User: The target is trigger factor from the Terrabacteria group.

Target sequence: MSTVAEKIQAFLNDLAIDVIEERVVEYVIREVQNGRKLSEALHDPYVKNRLSDEKLARVLENPEVSAALEAQIAQSFKKREFGFTE

Starting minibinder: NPRKLTEEEKQIFEKLGEIYWEEYKKAKKIAEDLKNELIEIAEAGDDSPEAEARAYFLMAAAVIARAKARDSLLAAYYALNPLEFLKNQ

The two are predicted to dock like this:
């Protein structure tokens, strides 16, 4: 009995609201925003112990996580500073 | 695989990073455009069967474009930080 508009809104809400535990997502966002390497944040025992492999893959679809990672990459190109050492 | 990249390896990874970064920006734009078209249908209040079918098609396309954007973003990240990829294998 849903209208087309209601179906669209539900779909858009599902894209914005991840079923992943919010505090784990917030932790990953903060770590990436603070310059921690994404791989280190995702392999952190706090994250790994709280997310299934399926949910871990979906973390990158979270818009705040992707925005933080996008900002890191854009800055790397702007500065021409890449992780080619160490 | 190296602890330190040769200059040739750096050039290859930087090029791959640029390729995936551009693919990310394209997929993100497509996903945003599809989302905006869905919003337009919703705001028009069109409840016809044709509008419903178009909305479902756009939803499926948006899921695909968003997954492409996610995969491209991650690929760009690891191309530009390849030692992190090896460390976490």
């Amino acid at each position: 009995m849903s209208t087309v508009a209601e179906k669209i809104q539900a779909f858009l809400n599902d894209l914005a609201i991840d079923v992943i535990e919010e505090r784990v997502v917030e932790y990953v966002i903060r770590e990436v925003q603070n310059g921690r390497k994404l791989s280190e944040a995702l392999h952190d025992p706090y994250v790994k112990n709280r997310l299934s492999d399926e949910k871990l893959a979906r973390v990158l679809e979270n818009p705040e996580v992707s925005a933080a990672l996008e900002a890191q990459i854009a800055q790397s190109f702007k500065k021409r500073e890449f992780g080619f050492t160490e | 695989n190296p602890r330190k990249l040769t200059e040739e390896e750096k050039q290859i990874f930087e090029k791959l990073g640029e390729i995936y970064w551009e693919e990310y920006k394209k997929a993100k734009k497509i996903a945003e455009d599809l989302k905006n078209e869905l919003i337009e249908i919703a705001e028009a209040g069109d409840d016809s069967p044709e509008a419903e079918a178009r909305a479902y098609f756009l939803m499926a396309a948006a899921v695909i474009a968003r997954a492409k954007a996610r995969d491209s973003l991650l690929a760009a990240y690891y191309a530009l930080n390849p030692l992190e990829f090896l460390k976490n294998q």

All structures and outcomes here come from computational predictions, not measurements.

What is the binding outcome of A76E with K87A?

Advisor: A predicted reduction, so the starting design remains the incumbent. Binder Ala76, in helix 2, grazes target Ile73, and Lys87, in helix 3, forms a salt bridge with target Glu40. The mutant cannot be placed reliably. Putting charge beside a hydrophobic residue or removing the bridge could be responsible.

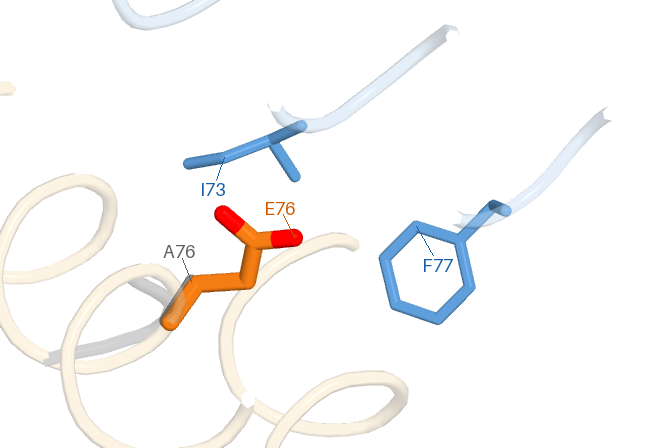
A76E overlaid on the earlier pose near target Ile73 and Phe77, with the old side chain gray, the new orange and target residues blue. These views use one predicted model apiece and draw its polar contacts as dashes; only those that persist from model to model count as bonds in the text.

User: How does D46Y with A76V compare with the incumbent?

Advisor: It probably matches the incumbent, which stays. Binder loop position 46 only brushes target Val4, whether aspartate or tyrosine. Val76 sits more snugly against target Ile73 than alanine does, without evident benefit.

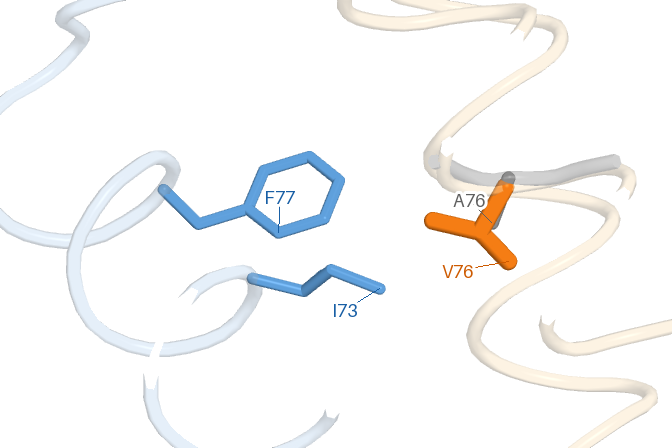
A76V with target Ile73 and Phe77.

User: After L5R, E14N and Y77R, does the binder hold on more or less tightly?

Advisor: Less tightly, the prediction suggests, and no dependable pose emerges. In the incumbent, loop residue Leu5 touches target Phe84, while helix 1's Glu14 pairs with target Arg80 and meets Phe82 and Phe84. Helix 2's Tyr77 lies against target Leu38 and Leu69, hydrogen-bonding to the Leu38 backbone. Arginines may suit these greasy surroundings poorly, but no mutation is tested alone.

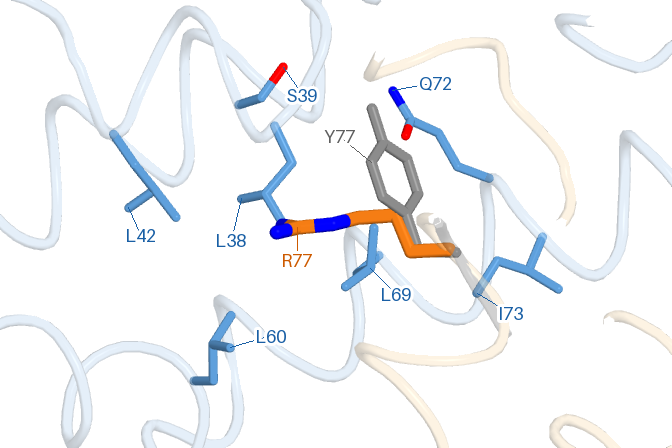
Y77R overlaid on the earlier pose near target Leu38, Ser39 and Leu69.

User: Is complex formation favoured or disfavoured by E52Y with N88Y?

Advisor: Favoured in the prediction, making this the incumbent. In helix 2, Tyr52 trades glutamate's salt bridge with target Lys7 for packing against it, keeps touching Val4 and hydrogen-bonds to the Ser2 backbone. In helix 3, Tyr88 retains contact with target Ser39 and His43 but loses asparagine's hydrogen bond to Ser39, while binder Tyr77 gains one. The rings plausibly cover more surface at both ends of the interface.

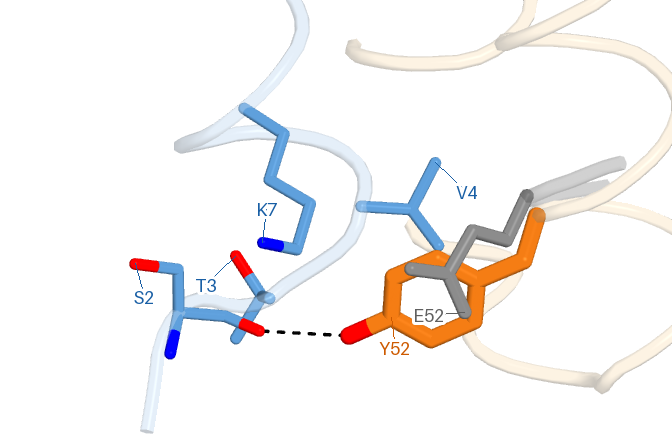
E52Y with target Ser2, Val4 and Lys7.

User: What do A42P and Y77T do to binding?

Advisor: They are predicted to reduce it. Pro42 keeps alanine's contacts with target Ala5 and Ile8, though proline can strain helix 1. Thr77 only skims target Leu69 and Ile73, giving up tyrosine's packing and its hydrogen bonds to Leu38 and Ser39. Threonine is probably too short, and binder Leu80's new contact with target Ile73 does not compensate.

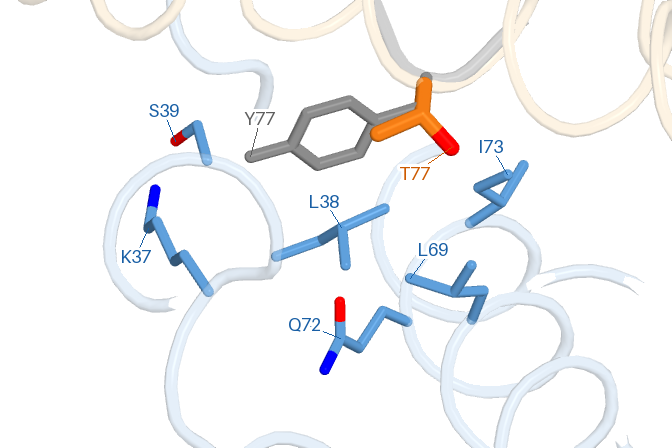
Y77T with target Leu38, Ser39, Leu69 and Ile73.

User: How does a mutant with L5I and L74K compare?

Advisor: It probably outperforms the incumbent, and replaces it. Binder Ile5 still meets target Phe84, and Lys74 in helix 2 still meets target Leu60, presumably through its hydrocarbon stem. Binder Leu83 gains contact with target Glu86, while binder Arg66 loses a salt bridge to target Glu61. These shifts do not clearly explain the gain.

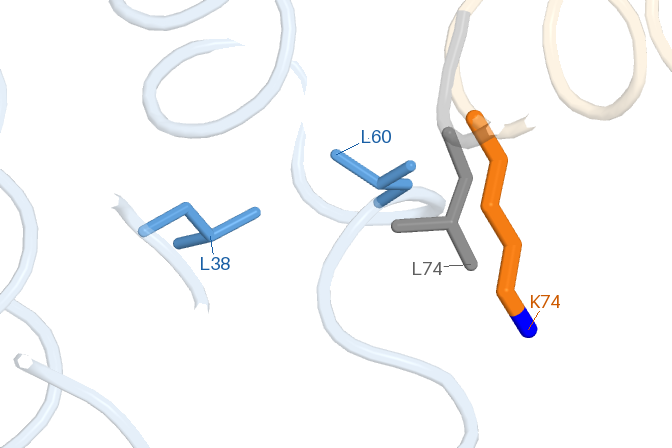
L74K with target Leu38 and Leu60.

User: Is binding stronger or weaker after Y52E and Y88N?

Advisor: Much weaker, by prediction. Binder Glu52 recovers its salt bridge with target Lys7, and Asn88 hydrogen-bonds to target Ser39 and His43. However, Tyr88's packing against Ser39 and Glu40 disappears, and binder Tyr77 loses contact with Ser39. This reversal supports keeping the tyrosine pair, without showing which matters more.

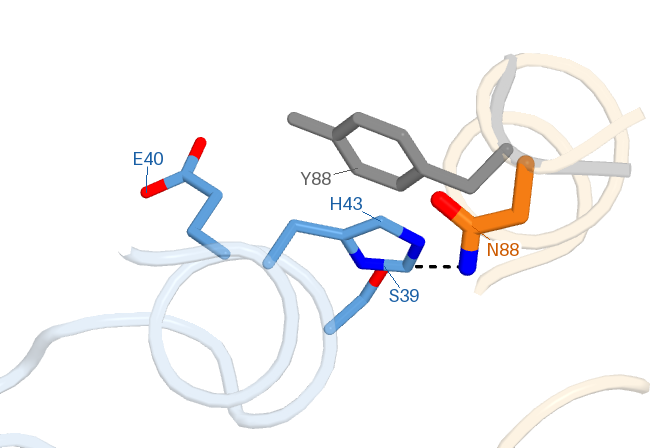
Y88N with target Ser39, Glu40 and His43.

User: Do A51N, L80M and Y88W favour the complex?

Advisor: They strongly disfavour it in the model. In helix 2, position 51 still just grazes target Val4, and Met80 adds target Ile73 to leucine's contacts with Phe77, Phe82 and Gly83. Trp88 reaches target Leu42 but leaves Glu40, and binder Arg70 leaves target Leu60. The contacts hardly explain so large a drop.

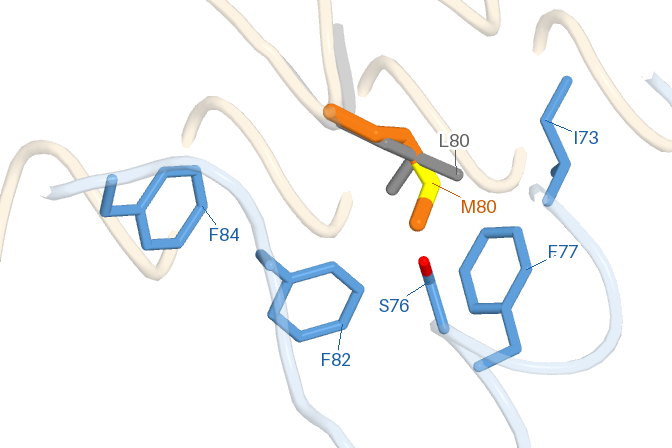
L80M with target Ile73, Phe77 and Phe82.

User: What is the outcome of P2K with E14K?

Advisor: A predicted reduction. Binder position 2, in the opening loop, has no stable partner either way. Lys14 keeps touching target Phe82 but replaces the salt bridge to target Arg80 with a like charge. That may contribute, though P2K could too.

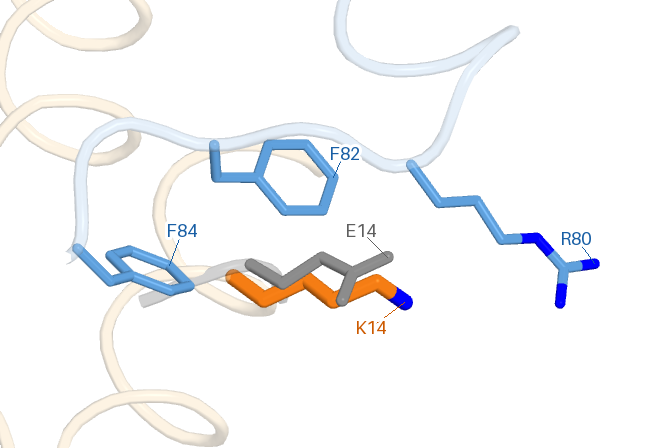
E14K with target Arg80, Phe82 and Phe84.

User: How do K10Q, R66Q and Y88W fare against the incumbent?

Advisor: The mutant probably falls far short. Gln10 in helix 1 preserves contact with target Phe84, but Gln66 in helix 2 largely loses arginine's hold on target Leu15. Trp88 again swaps target Glu40 for Leu42, and binder Glu84 ends up near the like-charged Glu40. Both Trp88 mutants fare badly, hinting that its bulk fits poorly, though other mutations accompany it each time.

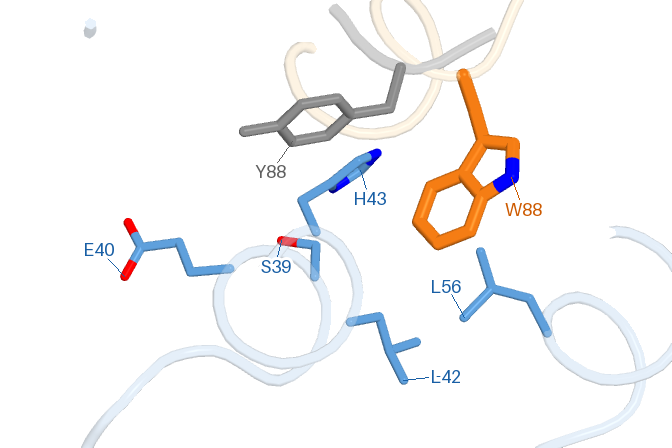
Y88W with target Ser39, Glu40, Leu42 and His43.

User: After F13L, V63K and L73K, is binding tighter or looser?

Advisor: Far looser, the model suggests, with no trustworthy pose. In the incumbent, helix 1's Phe13 meets target Phe84. In helix 2, Val63 rests against target Phe11, and Leu73 against Ser66 and Leu69. Burying lysine charges at these largely nonpolar contacts is a plausible cause.

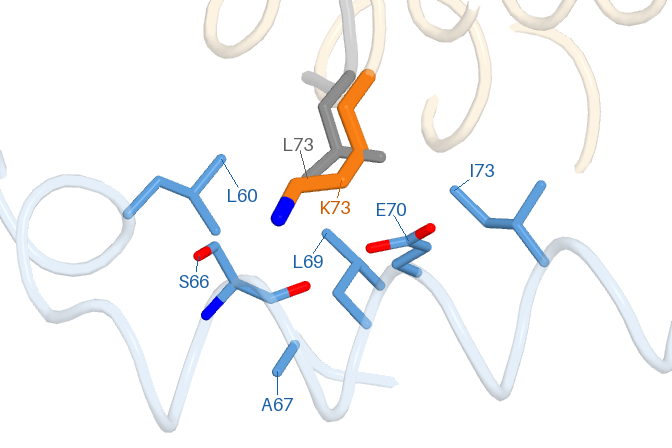
L73K overlaid on the earlier pose near target Ser66 and Leu69.

User: Is complex formation helped or hindered by P2S, W21F and R70Y?

Advisor: Helped, according to the prediction, and this mutant becomes the incumbent. Binder Ser2 has no lasting contact. Phe21 in helix 1 keeps tryptophan's contacts with target Glu70, Ile73, Ala74 and Phe77, so a smaller ring seems sufficient. Tyr70 in helix 2 lies against target Leu60 and Glu61, as arginine does. Binder loop residue Asp47 gains hydrogen bonds to target Ser2 and the Thr3 backbone. No single mutation can be credited.

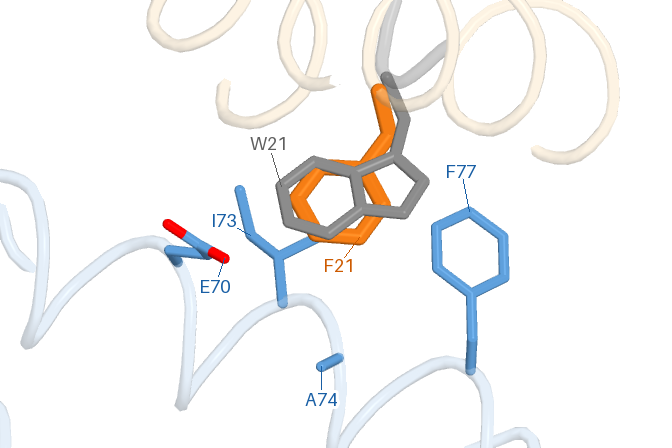
W21F with target Glu70, Ile73, Ala74 and Phe77.

User: What is the effect of M59I with L73Y?

Advisor: A large predicted reduction, leaving the pose uncertain. The incumbent's Met59, in helix 2, fits against target Lys7, Ile8 and Phe11, and its Leu73 against Ser66 and Leu69. Branched isoleucine may not follow methionine's path, and tyrosine may crowd leucine's space, so shape could matter as well as hydrophobicity.

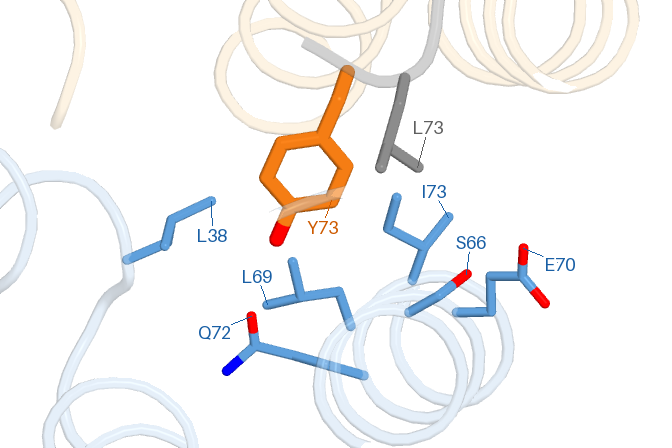
L73Y with target Ser66 and Leu69.

User: How does E14K with K15E compare?

Advisor: It probably matches the incumbent, which stays. Binder Lys14 again keeps target Phe82 and loses the Arg80 bridge, while neighbouring position 15 has no consistent partner. Binder Asp47 loses its new hydrogen bonds. The bridge therefore looks dispensable here. Glu15 might offset the added positive charge, or the earlier loss might owe something to P2K.

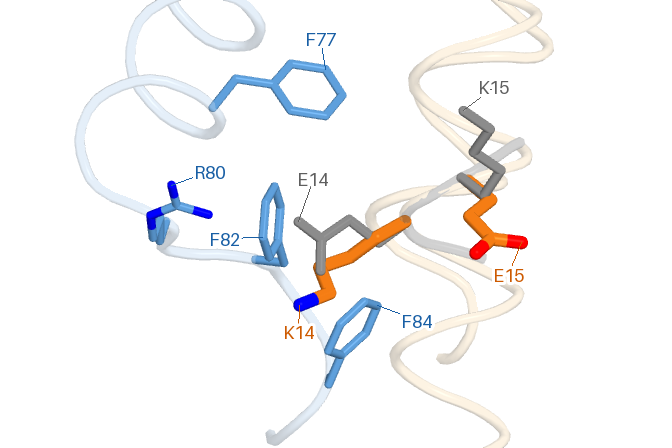
E14K and K15E with target Phe77, Arg80, Phe82 and Phe84.

User: After Y20F and K74L, is binding stronger or weaker?

Advisor: Apparently neither, as predicted binding is about the same, and the incumbent stays. Position 20 in helix 1 remains off the interface, and Leu74 touches target Leu60 as lysine does. Binder Asp47 again sheds its newer bonds, which suggests they matter little. Lysine at 74 does not appear essential.

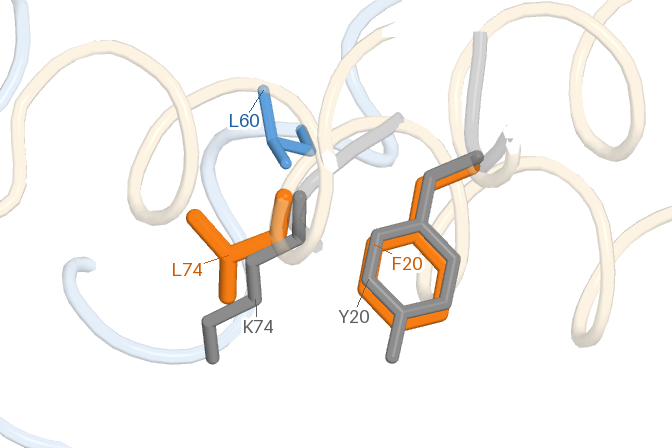
K74L and Y20F with target Leu60.

User: Do F13V and D46V favour or disfavour the complex?

Advisor: They disfavour it in the prediction. Binder Val13 still touches target Phe84, and Val46, like aspartate, only brushes target Val4. Binder Asn81 gains contact with target Lys37, while binder Asp47 loses its hydrogen bond to target Ser2. Valine may cover Phe84 less well than a ring, but D46V could contribute.

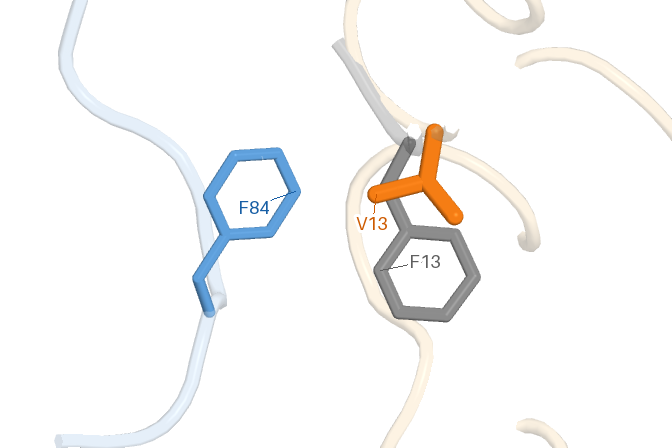
F13V with target Phe84.

User: Which design is best overall, and what does this target want?

Advisor: The best carries P2S, L5I, W21F, E52Y, R70Y, L74K and N88Y. It has a confidently modelled interface and is predicted to bind far better than the start.

Final sequence: NSRKITEEEKQIFEKLGEIYFEEYKKAKKIAEDLKNELIEIAEAGDDSPEAYARAYFLMAAAVIARAKAYDSLKAAYYALNPLEFLKYQ

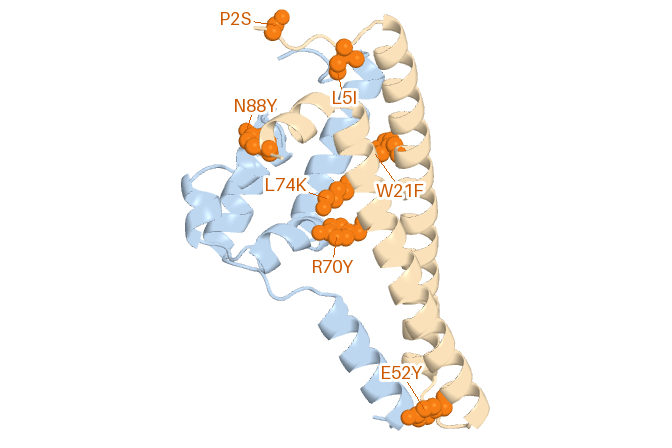
The final complex, with the target pale blue, the binder pale orange and side chains that differ from the start as orange spheres.

The predictions favour broad hydrophobic coverage. Binder Leu38, Met59 and Val63 cover the patch around target Ile8 and Phe11, and binder Leu73 meets target Leu69. Aromatic rings suit binder position 13 against target Phe84, 21 against Ile73 and Phe77, and 70 against Leu60. Tyrosine at binder 77 supplies both packing and hydrogen bonds around target Leu38 and Ser39. The best-supported gain is the binder's tyrosine pair, with 52 against target Val4 and Lys7, and 88 against Ser39, Glu40 and His43.

Binder position 74 accepts leucine or lysine, and the salt bridges from 14 and 52 seem negotiable. Although these mutations are only tested in combination, the predictions argue against lysine at binder 63 or 73, tyrosine at 73, isoleucine at 59, tryptophan at 88, proline at 42, and shrinking Phe13 or replacing Tyr77.